# Mutations at the interface between a nanobody and BolA

The target was the cell division protein BolA from a Porticoccaceae bacterium.

Target sequence: MNQNEINDLLNSNFKNSVIKVTLKDSYCNIFIASDQFKGLSKLKCQQLVYSYISEQIASGSIHAVDLKLMTLQEYRNEDSPK

Starting nanobody (VHH), numbered sequentially along the chain: QVQLQESGGGLVQAGGSLRLSCAASGTIISDFGSGWYRQAPGKEREFVATIIFGDIAYYADSVKGRFTISRDNAKNTVYLQMNSLKPEDTAVYYCAVIKLSGSGSYIWDRYWGQGTQVTVSS

In silico complex, binder last:
């Protein structure tokens, strides 16, 4: 199990999205900004991501995942002065 | 806090069946994934089966067709039905669940039970 495998799975399922994956010492960081999250609850967003990588999480040696999800509009708004 | 309580292990003859149970508290197992892992003496812990939301299940090749994972969401409990048991299935079986934690960011942490011994004799 490696970072590229997770990255490839997410990129093939999240078109037109910003995706960053880092895997270090069995700790995985995943960032996704995507319009596929539009209208979904926080739980539904996490379930969507999990559905794409659940087999890798279950069968691999990953101990924890830190996940940050947002819409593309929210991603653009992070640079607001507020 | 997450607590997992496994039961149903024991000694069984080859060809027999066992049903493992794992009752969870401190998390809702239907939201993500829960599953079973096993560790035989002198070996690393290995994946057996997982079930995620929507009752989608994945199995290790070594148990496909013999083991069935299921859950009862009202009891917050995951099960492993083990049929056609072989001596090679002898191991400590661990329940595992993924809990959402954190604020702002989401953290998926895997939590483990204490294990239940399954021994399959020839």
């Amino acid at each position: 199990m490696n970072q590229n495998e997770i990255n490839d799975l997410l990129n093939s399922n999240f078109k037109n999205s910003v995706i960053k994956v880092t895997l270090k010492d069995s700790y995985c960081n995943i960032f996704i900004a995507s319009d596929q999250f539009k209208g979904l609850s926080k739980l539904k967003c996490q379930q969507l991501v999990y559905s794409y990588i659940s087999e890798q999480i279950a069968s691999g040696s990953i101990h924890a995942v830190d996940l940050k999800l947002m819409t593309l509009q929210e991603y653009r708004n992070e640079d607001s002065p507020k | 806090q997450v607590q997992l309580q496994e039961s149903g292990g024991g000694l069984v003859q080859a060809g027999g069946s066992l049903r493992l149970s794992c009752a969870a508290s401190g998390t809702i197992i239907s939201d993500f994934g829960s599953g079973w892992y096993r560790q035989a003496p002198g070996k690393e812990r290995e994946f057996v089966a997982t079930i995620i939301f929507g009752d989608i299940a994945y199995y290790a090749d070594s148990v496909k067709g013999r083991f069935t994972i299921s859950r009862d969401n009202a009891k917050n409990t995951v099960y492993l039905q083990m049929n056609s048991l072989k001596p090679e299935d002898t191991a400590v079986y661990y329940c595992a669940v993924i809990k959402l934690s954190g604020s702002g960011s989401y953290i998926w942490d895997r939590y483990w039970g204490q294990g239940t011994q399954v021994t399959v004799s020839s």

No binding measurements enter this account; every structure and effect is a prediction.

## The CDR loops around target Tyr50

In the first trial, Ile52→Leu in CDR2 was predicted to reduce affinity compared with the template, the best design so far and at this point the starting nanobody. Ile52 had rested against the target's helical residues Tyr50 and Ser54, whereas the leucine variant could not be placed with confidence. The two side chains are equal in size and similarly hydrophobic, so the position may depend on the shape of isoleucine, which branches closer to the backbone.

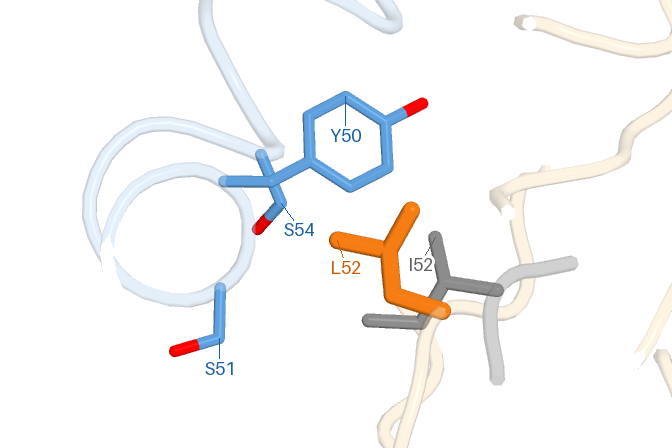
Ile52→Leu beside target Tyr50, Ser51 and Ser54, with the old side chain in gray, the new one in orange and target residues in blue. In every panel, a dashed line is a polar contact in that particular model; a bond that most other predictions lack is treated as absent in the text.

When Phe32→Tyr was applied to CDR1, modelled binding went down. The phenylalanine ring had lain against Leu43, Gln46 and Tyr50 of the target, and no reliable complex emerged with tyrosine. The added hydroxyl may have lacked room, or a hydrogen-bonding partner to offset the cost of burying it.

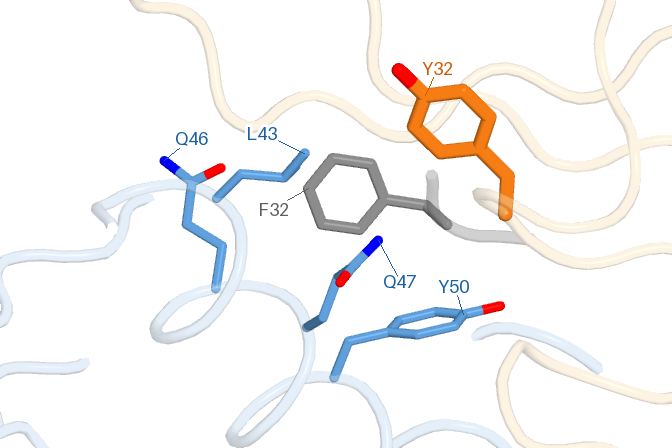
Phe32→Tyr with target Leu43, Gln46, Gln47 and Tyr50.

Trp108→Arg, in CDR3, was expected to make the binder hold the target less tightly. Trp108 had bridged the target's helix and strand, contacting Gln46, Val49, Tyr50, Val65 and Leu67 while its backbone hydrogen-bonded to that of Val65. The variant's binding mode was uncertain. A flexible, charged side chain is probably a poor substitute for a broad ring on this largely nonpolar surface.

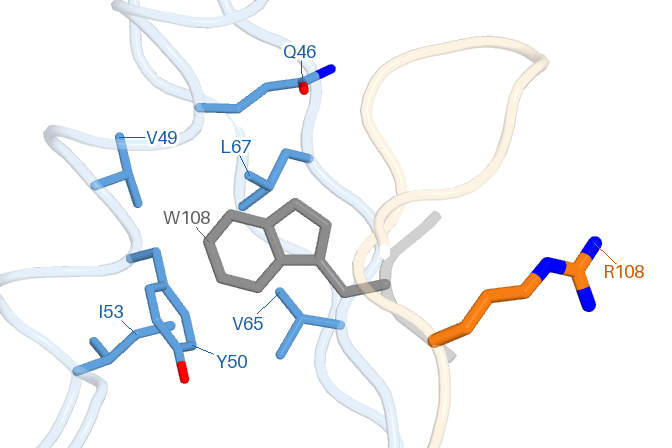
Trp108→Arg among target Gln46, Val49, Tyr50, Ile53, Val65 and Leu67.

## CDR2 and the periphery of the interface

Tyr58→Arg, in CDR2, was predicted to lower affinity relative to the template. The tyrosine had leaned on target Glu55, with which arginine could in principle form a salt bridge. The variant gave no dependable structure in which to look for one, however, and the contacts did not explain the loss.

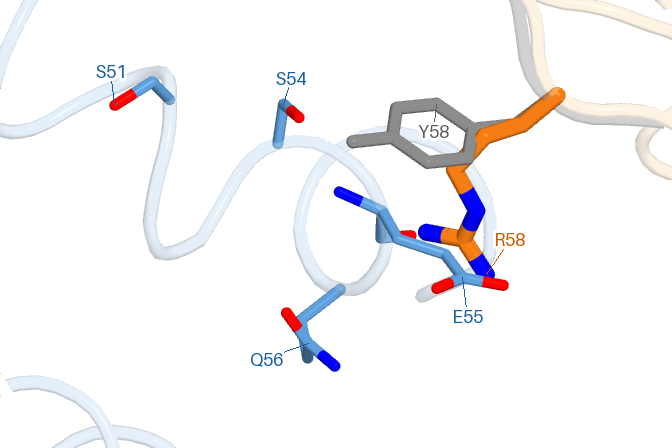
Tyr58→Arg, overlaid on the earlier design's pose, near target Ser51, Ser54, Glu55 and Gln56.

With Leu100→Tyr/Arg110→Lys applied to CDR3, computed binding fell. Leu100 had touched target Gln46, and Arg110 had lain against target Ile57 and hydrogen-bonded to its backbone. The double mutant had no well-defined position on the target. Tyrosine may have crowded the interface, or the shorter lysine may have missed the hydrogen bond, but the trial could not separate these effects.

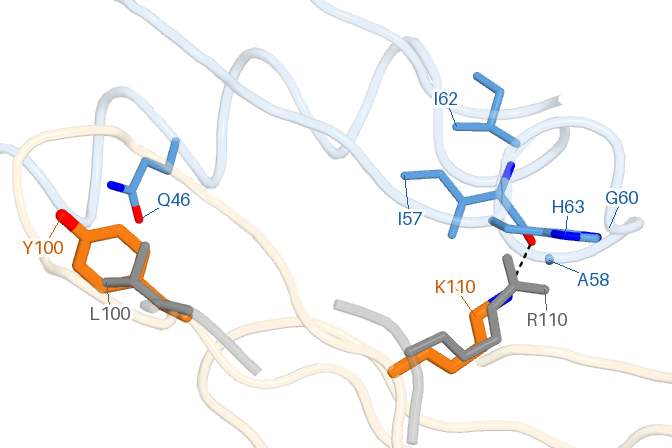
Leu100→Tyr/Arg110→Lys with target Gln46, Ile57, Ala58, Gly60, Ile62 and His63.

Put simply, Tyr58→Lys left the binder sticking about as tightly as before in the model. Lysine lay against target Glu55 as tyrosine had, with no salt bridge evident. The position therefore seemed to need no aromatic ring, and positive charge alone could not account for the arginine result. The template kept Tyr58.

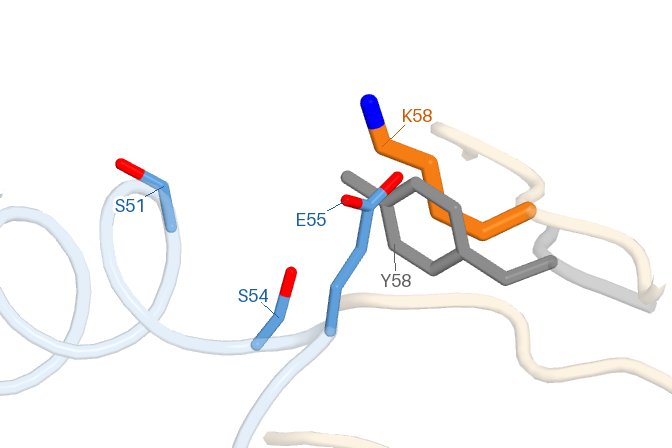
Tyr58→Lys beside target Ser51, Ser54 and Glu55.

The CDR1 pair Ile28→Ser/Asp31→Ser was predicted to weaken binding. Ile28 had made no persistent contact with the target, while Asp31 had touched target Leu43 and formed a hydrogen bond from its backbone to Gln47. The variant could not be positioned reliably. A hydrophobic residue can support a loop without meeting the target, so neither mutation could be ruled out as the cause.

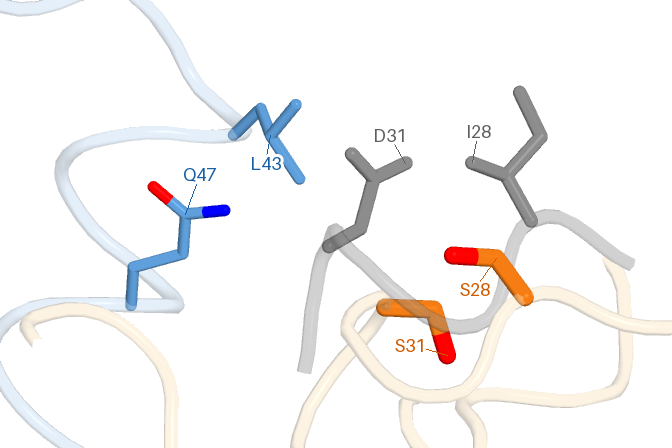
Ile28→Ser/Asp31→Ser near target Leu43 and Gln47.

When Ile52→Leu/Phe53→Ser was introduced into CDR2, predicted binding declined. Together the original residues had covered target Gln47, Tyr50, Ser51 and Ser54, and without them the modelled complex was uncertain. Serine offers little of the surface of a phenyl ring, but Ile52→Leu had already been unfavorable alone, so the share due to position 53 was unclear.

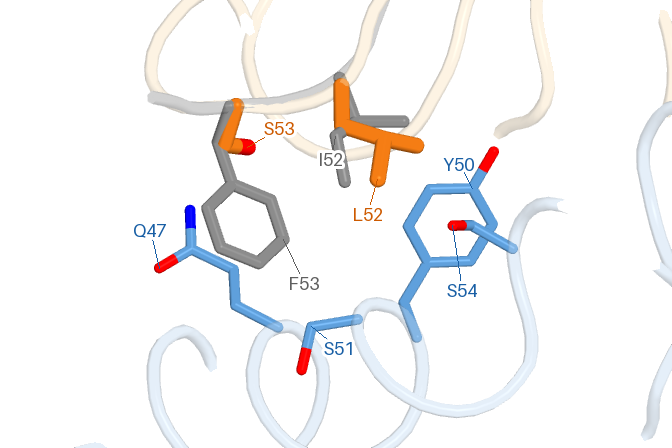
Ile52→Leu/Phe53→Ser, overlaid on the earlier design's pose, with target Gln47, Tyr50, Ser51 and Ser54.

## CDR3 along the target strand, and CDR1 beside Leu43

Asp109→Ser, in CDR3, made the binder stick more tightly in the prediction, and this variant became the template. Both aspartate and serine only grazed target His63 and Ala64, but the neighboring binder residue Arg110 gained a backbone-to-backbone hydrogen bond with His63. A smaller, uncharged residue may have allowed CDR3 to settle closer to the start of the target strand.

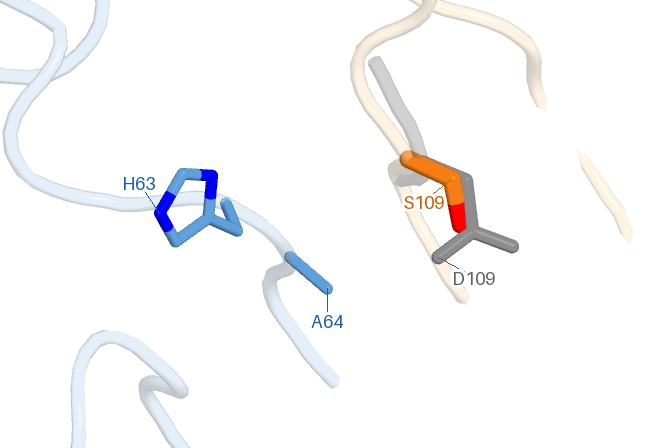
Asp109→Ser next to target His63 and Ala64.

Tyr106→Asp, compared with this template, was predicted to reduce affinity greatly. The binder's tyrosine had contacted target Lys42, Gln46, Leu67 and Leu69, and its backbone had paired with that of Leu67. No convincing complex was obtained with aspartate. A carboxylate would be costly to desolvate beside the leucines and might be repelled by target Asp66, which could outweigh any attraction to Lys42.

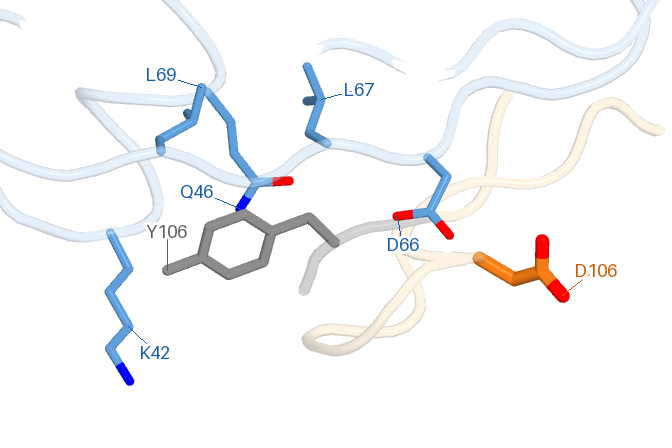
Tyr106→Asp, overlaid on the earlier design's pose, with target Lys42, Gln46, Asp66, Leu67 and Leu69.

When Asp31→Ser was applied alone, computed binding stayed essentially flat, and the mutation was not retained. Serine preserved the backbone hydrogen bond to target Gln47 but gave up the contact with Leu43; elsewhere, the binder's Arg110 stopped packing against target Ile57. The Asp31 side chain thus appeared dispensable. This pointed to Ile28→Ser, or the combination, as the source of the earlier CDR1 loss, although the template had changed since then.

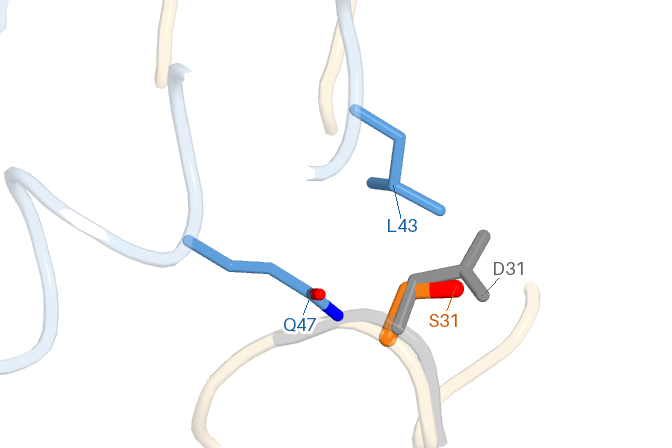
Asp31→Ser beside target Leu43 and Gln47.

With Ile98→Leu/Tyr106→Thr, the binder was expected to hold the target about as firmly as before, so the template was unchanged. Leu98 packed against target Tyr50, which Ile98 had only skimmed in this template. Thr106 lost the side-chain contacts of tyrosine but kept the backbone pairing with target Leu67, and Arg110 lost its packing on target Ile57.

Meanwhile, the backbones of binder Gly104 and Ser105 formed hydrogen bonds to target Lys42 and Gln46, respectively, and binder Ile107 came to rest on target Asp66. These gains may have offset the missing ring. At least alongside Leu98, position 106 accepted a small neutral residue well suited to strands, suggesting that aspartate had cost more than the ring alone.

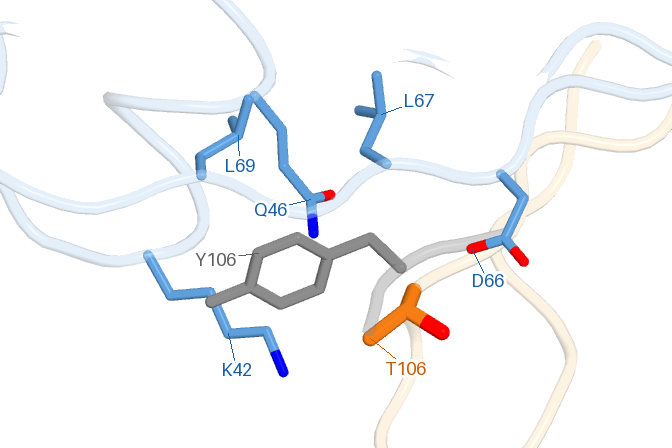
The Tyr106→Thr mutation with target Lys42, Gln46, Asp66, Leu67 and Leu69.

Trp108→Ile was predicted to cause a large drop in affinity. In the current template the tryptophan hydrogen-bonded to target Gln46 in addition to its extensive packing and its backbone pairing with Val65. The isoleucine variant had no trustworthy binding mode. Hydrophobicity alone seemed insufficient, since isoleucine can neither span the same surface nor donate a side-chain hydrogen bond.

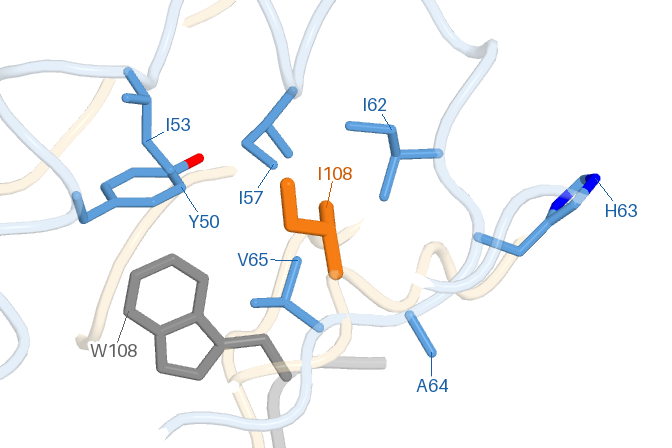
Trp108→Ile, overlaid on the earlier design's pose, with target Tyr50, Ile53, Ile57 and Ile62 to Val65.

When Ile107→Arg was applied, modelled binding went up, and the mutation was carried forward. Isoleucine had made only glancing contact with target Val65 and Asp66. Arginine lay along Ala64 and Asp66 and formed a salt bridge with the latter, although the binder's Tyr106 lost contact with target Leu69. Side chains alternate in direction along a strand, so position 107 probably faced the acidic side of the target strand while its neighbors faced the nonpolar side.

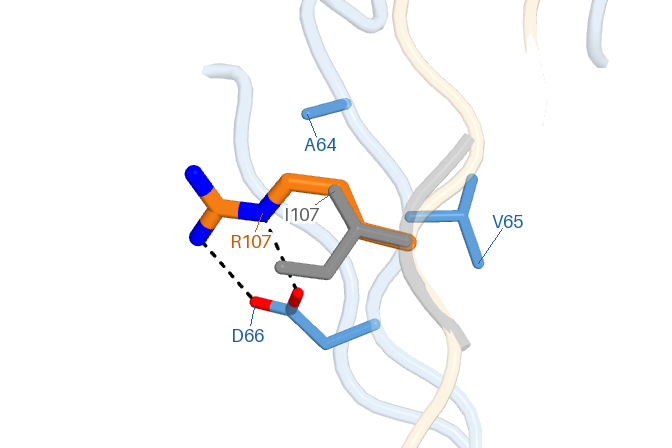
Ile107→Arg beside target Ala64, Val65 and Asp66.

## Binder residues facing the helical surface

Gly33→Leu, in CDR1, was expected to make the binder stick far less tightly. Glycine had just brushed target Tyr50, and the leucine variant could not be placed with any assurance. There was probably too little room for a bulky side chain, as Tyr50 was already flanked by the binder's Phe32, Ile52, Phe53 and Trp108.

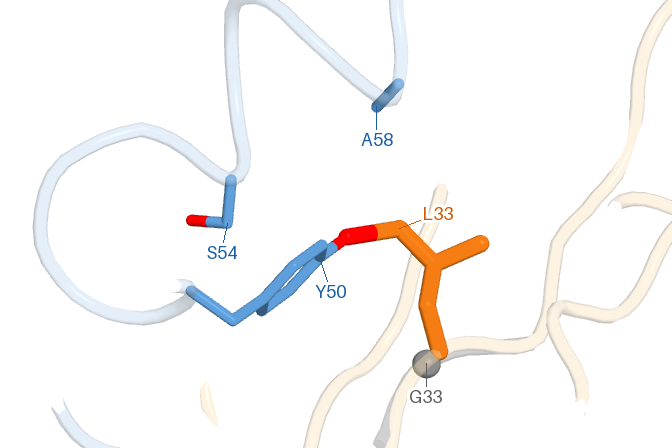
Gly33→Leu near target Tyr50, Ser54 and Ala58.

Phe53→Thr, in CDR2, was predicted to reduce affinity compared with the template. The ring had covered target Gln47, Tyr50 and Ser51, whereas threonine scarcely reached Gln47 and lost the other contacts. Consistent with the earlier variant containing Ser53, this suggested that a small polar residue leaves too much of the helix uncovered.

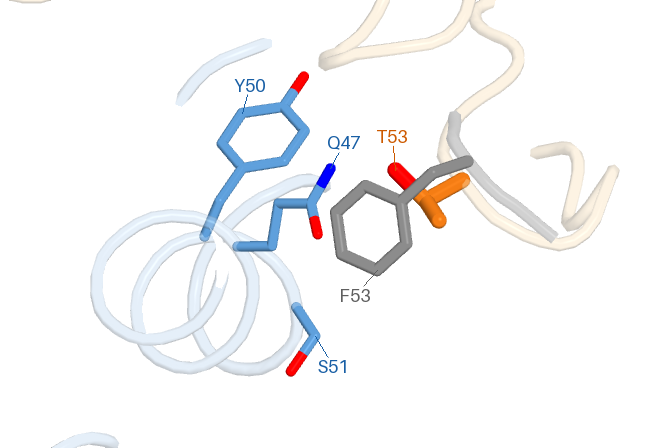
Phe53→Thr with target Gln47, Tyr50 and Ser51.

With Gly33→Ser, computed binding rose, and the variant became the template. Serine packed against target Tyr50 and hydrogen-bonded to it, apparently fitting a space too small for leucine. Elsewhere, binder Tyr106 regained target Leu69, and Arg110 added a hydrogen bond to the backbone of target Ile62. In exchange, the binder's Phe32, Ile52 and Leu100 lost their packing on target Leu43, Ser54 and Gln46, respectively.

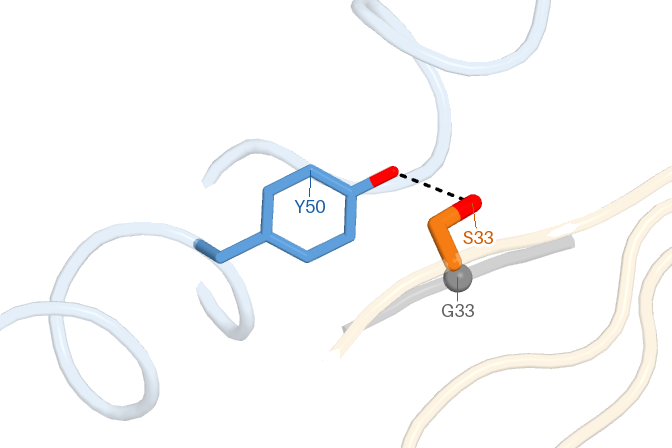
Gly33→Ser beside target Tyr50.

Ser33→Gly/Leu100→Gly tightened the binder's predicted hold further, and both mutations were kept. The restored Gly33 hydrogen-bonded to target Tyr50 through its backbone. Leu100 had been only marginally in contact with target Leu43 and Gln46, and Gly100 made no lasting contact. Binder Phe32 and Ile52 recovered their packing on target Leu43 and Ser54, and Trp108 extended to target Ile57.

This design differed from the template that preceded Gly33→Ser only by Leu100→Gly, so its advantage over that earlier template could be assigned to position 100. Removing the leucine may have relieved crowding or let CDR3 adopt a better-fitting conformation. Serine at 33 was not tested together with Gly100.

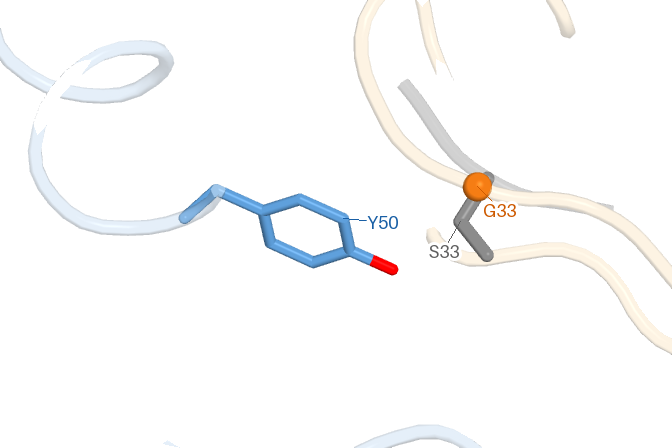
The Ser33→Gly mutation beside target Tyr50.

Trp108→Phe was predicted to reduce affinity sharply, and the template kept its tryptophan. Phenylalanine retained contact with target Gln46, Tyr50, Val65 and Leu67, as well as the backbone pairing with Val65. It no longer reached Val49 or Ile57, however, and could not hydrogen-bond to Gln46. The binder's Gly33 also lost its bond to target Tyr50, while Phe32 gained contact with target Gln47. Taken with the arginine and isoleucine variants, this implied that the site favors the full indole, probably for both its breadth and its NH donor.

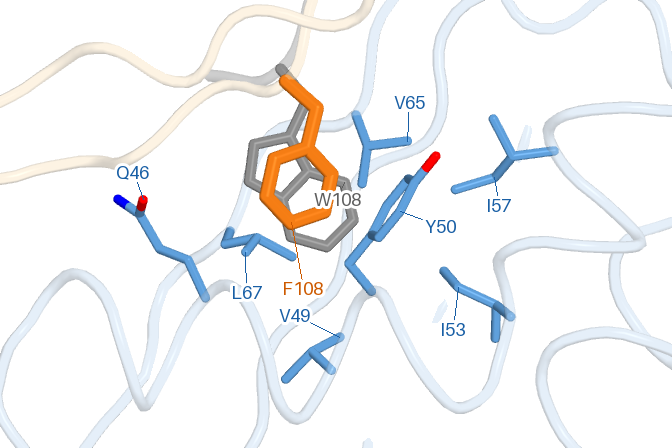
Trp108→Phe among target Gln46, Val49, Tyr50, Ile53, Ile57, Val65 and Leu67.

## The interface as a whole

The best design carried Leu100→Gly/Ile107→Arg/Asp109→Ser, all in CDR3. It was predicted to bind far more strongly than the starting nanobody, and its interface was modelled with confidence.

Final sequence: QVQLQESGGGLVQAGGSLRLSCAASGTIISDFGSGWYRQAPGKEREFVATIIFGDIAYYADSVKGRFTISRDNAKNTVYLQMNSLKPEDTAVYYCAVIKGSGSGSYRWSRYWGQGTQVTVSS

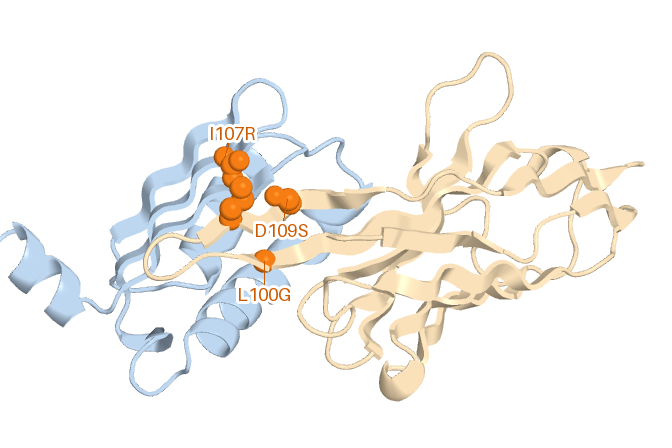
The final complex, with the target in pale blue, the binder in pale orange and the side chains that differ from the start as orange spheres.

The predictions favored a binder that covers the helical face around target Tyr50 and runs CDR3 along the adjacent strand. Binder Trp108 joined these surfaces, and none of its tested replacements was tolerated. Phe32, Ile52 and Phe53 supplied closely fitted nonpolar side chains against the helix, with room for glycine or serine at position 33. The framework residues Tyr37 and Phe47, together with binder Thr50, contacted target Ala58 but were never varied.

Along the strand and the loop leading into it, the predictions favored backbone pairing of binder positions 106, 108 and 110 with target Leu67, Val65 and His63. They also favored arginine at 107 opposite target Asp66, a small neutral residue at 109 and glycine at 100. Binder positions 31 and 58 were more permissive, accepting serine and lysine, respectively, and 106 accepted threonine in combination with Leu98.

The changes to avoid, according to these predictions, were bulk at binder position 33, negative charge at 106, a small polar residue at 53, arginine at 58 and loss of the indole at 108. Even the conservative Phe32→Tyr and Ile52→Leu were disfavored, suggesting that the surface around target Tyr50 asks for a close match in shape as well as chemistry.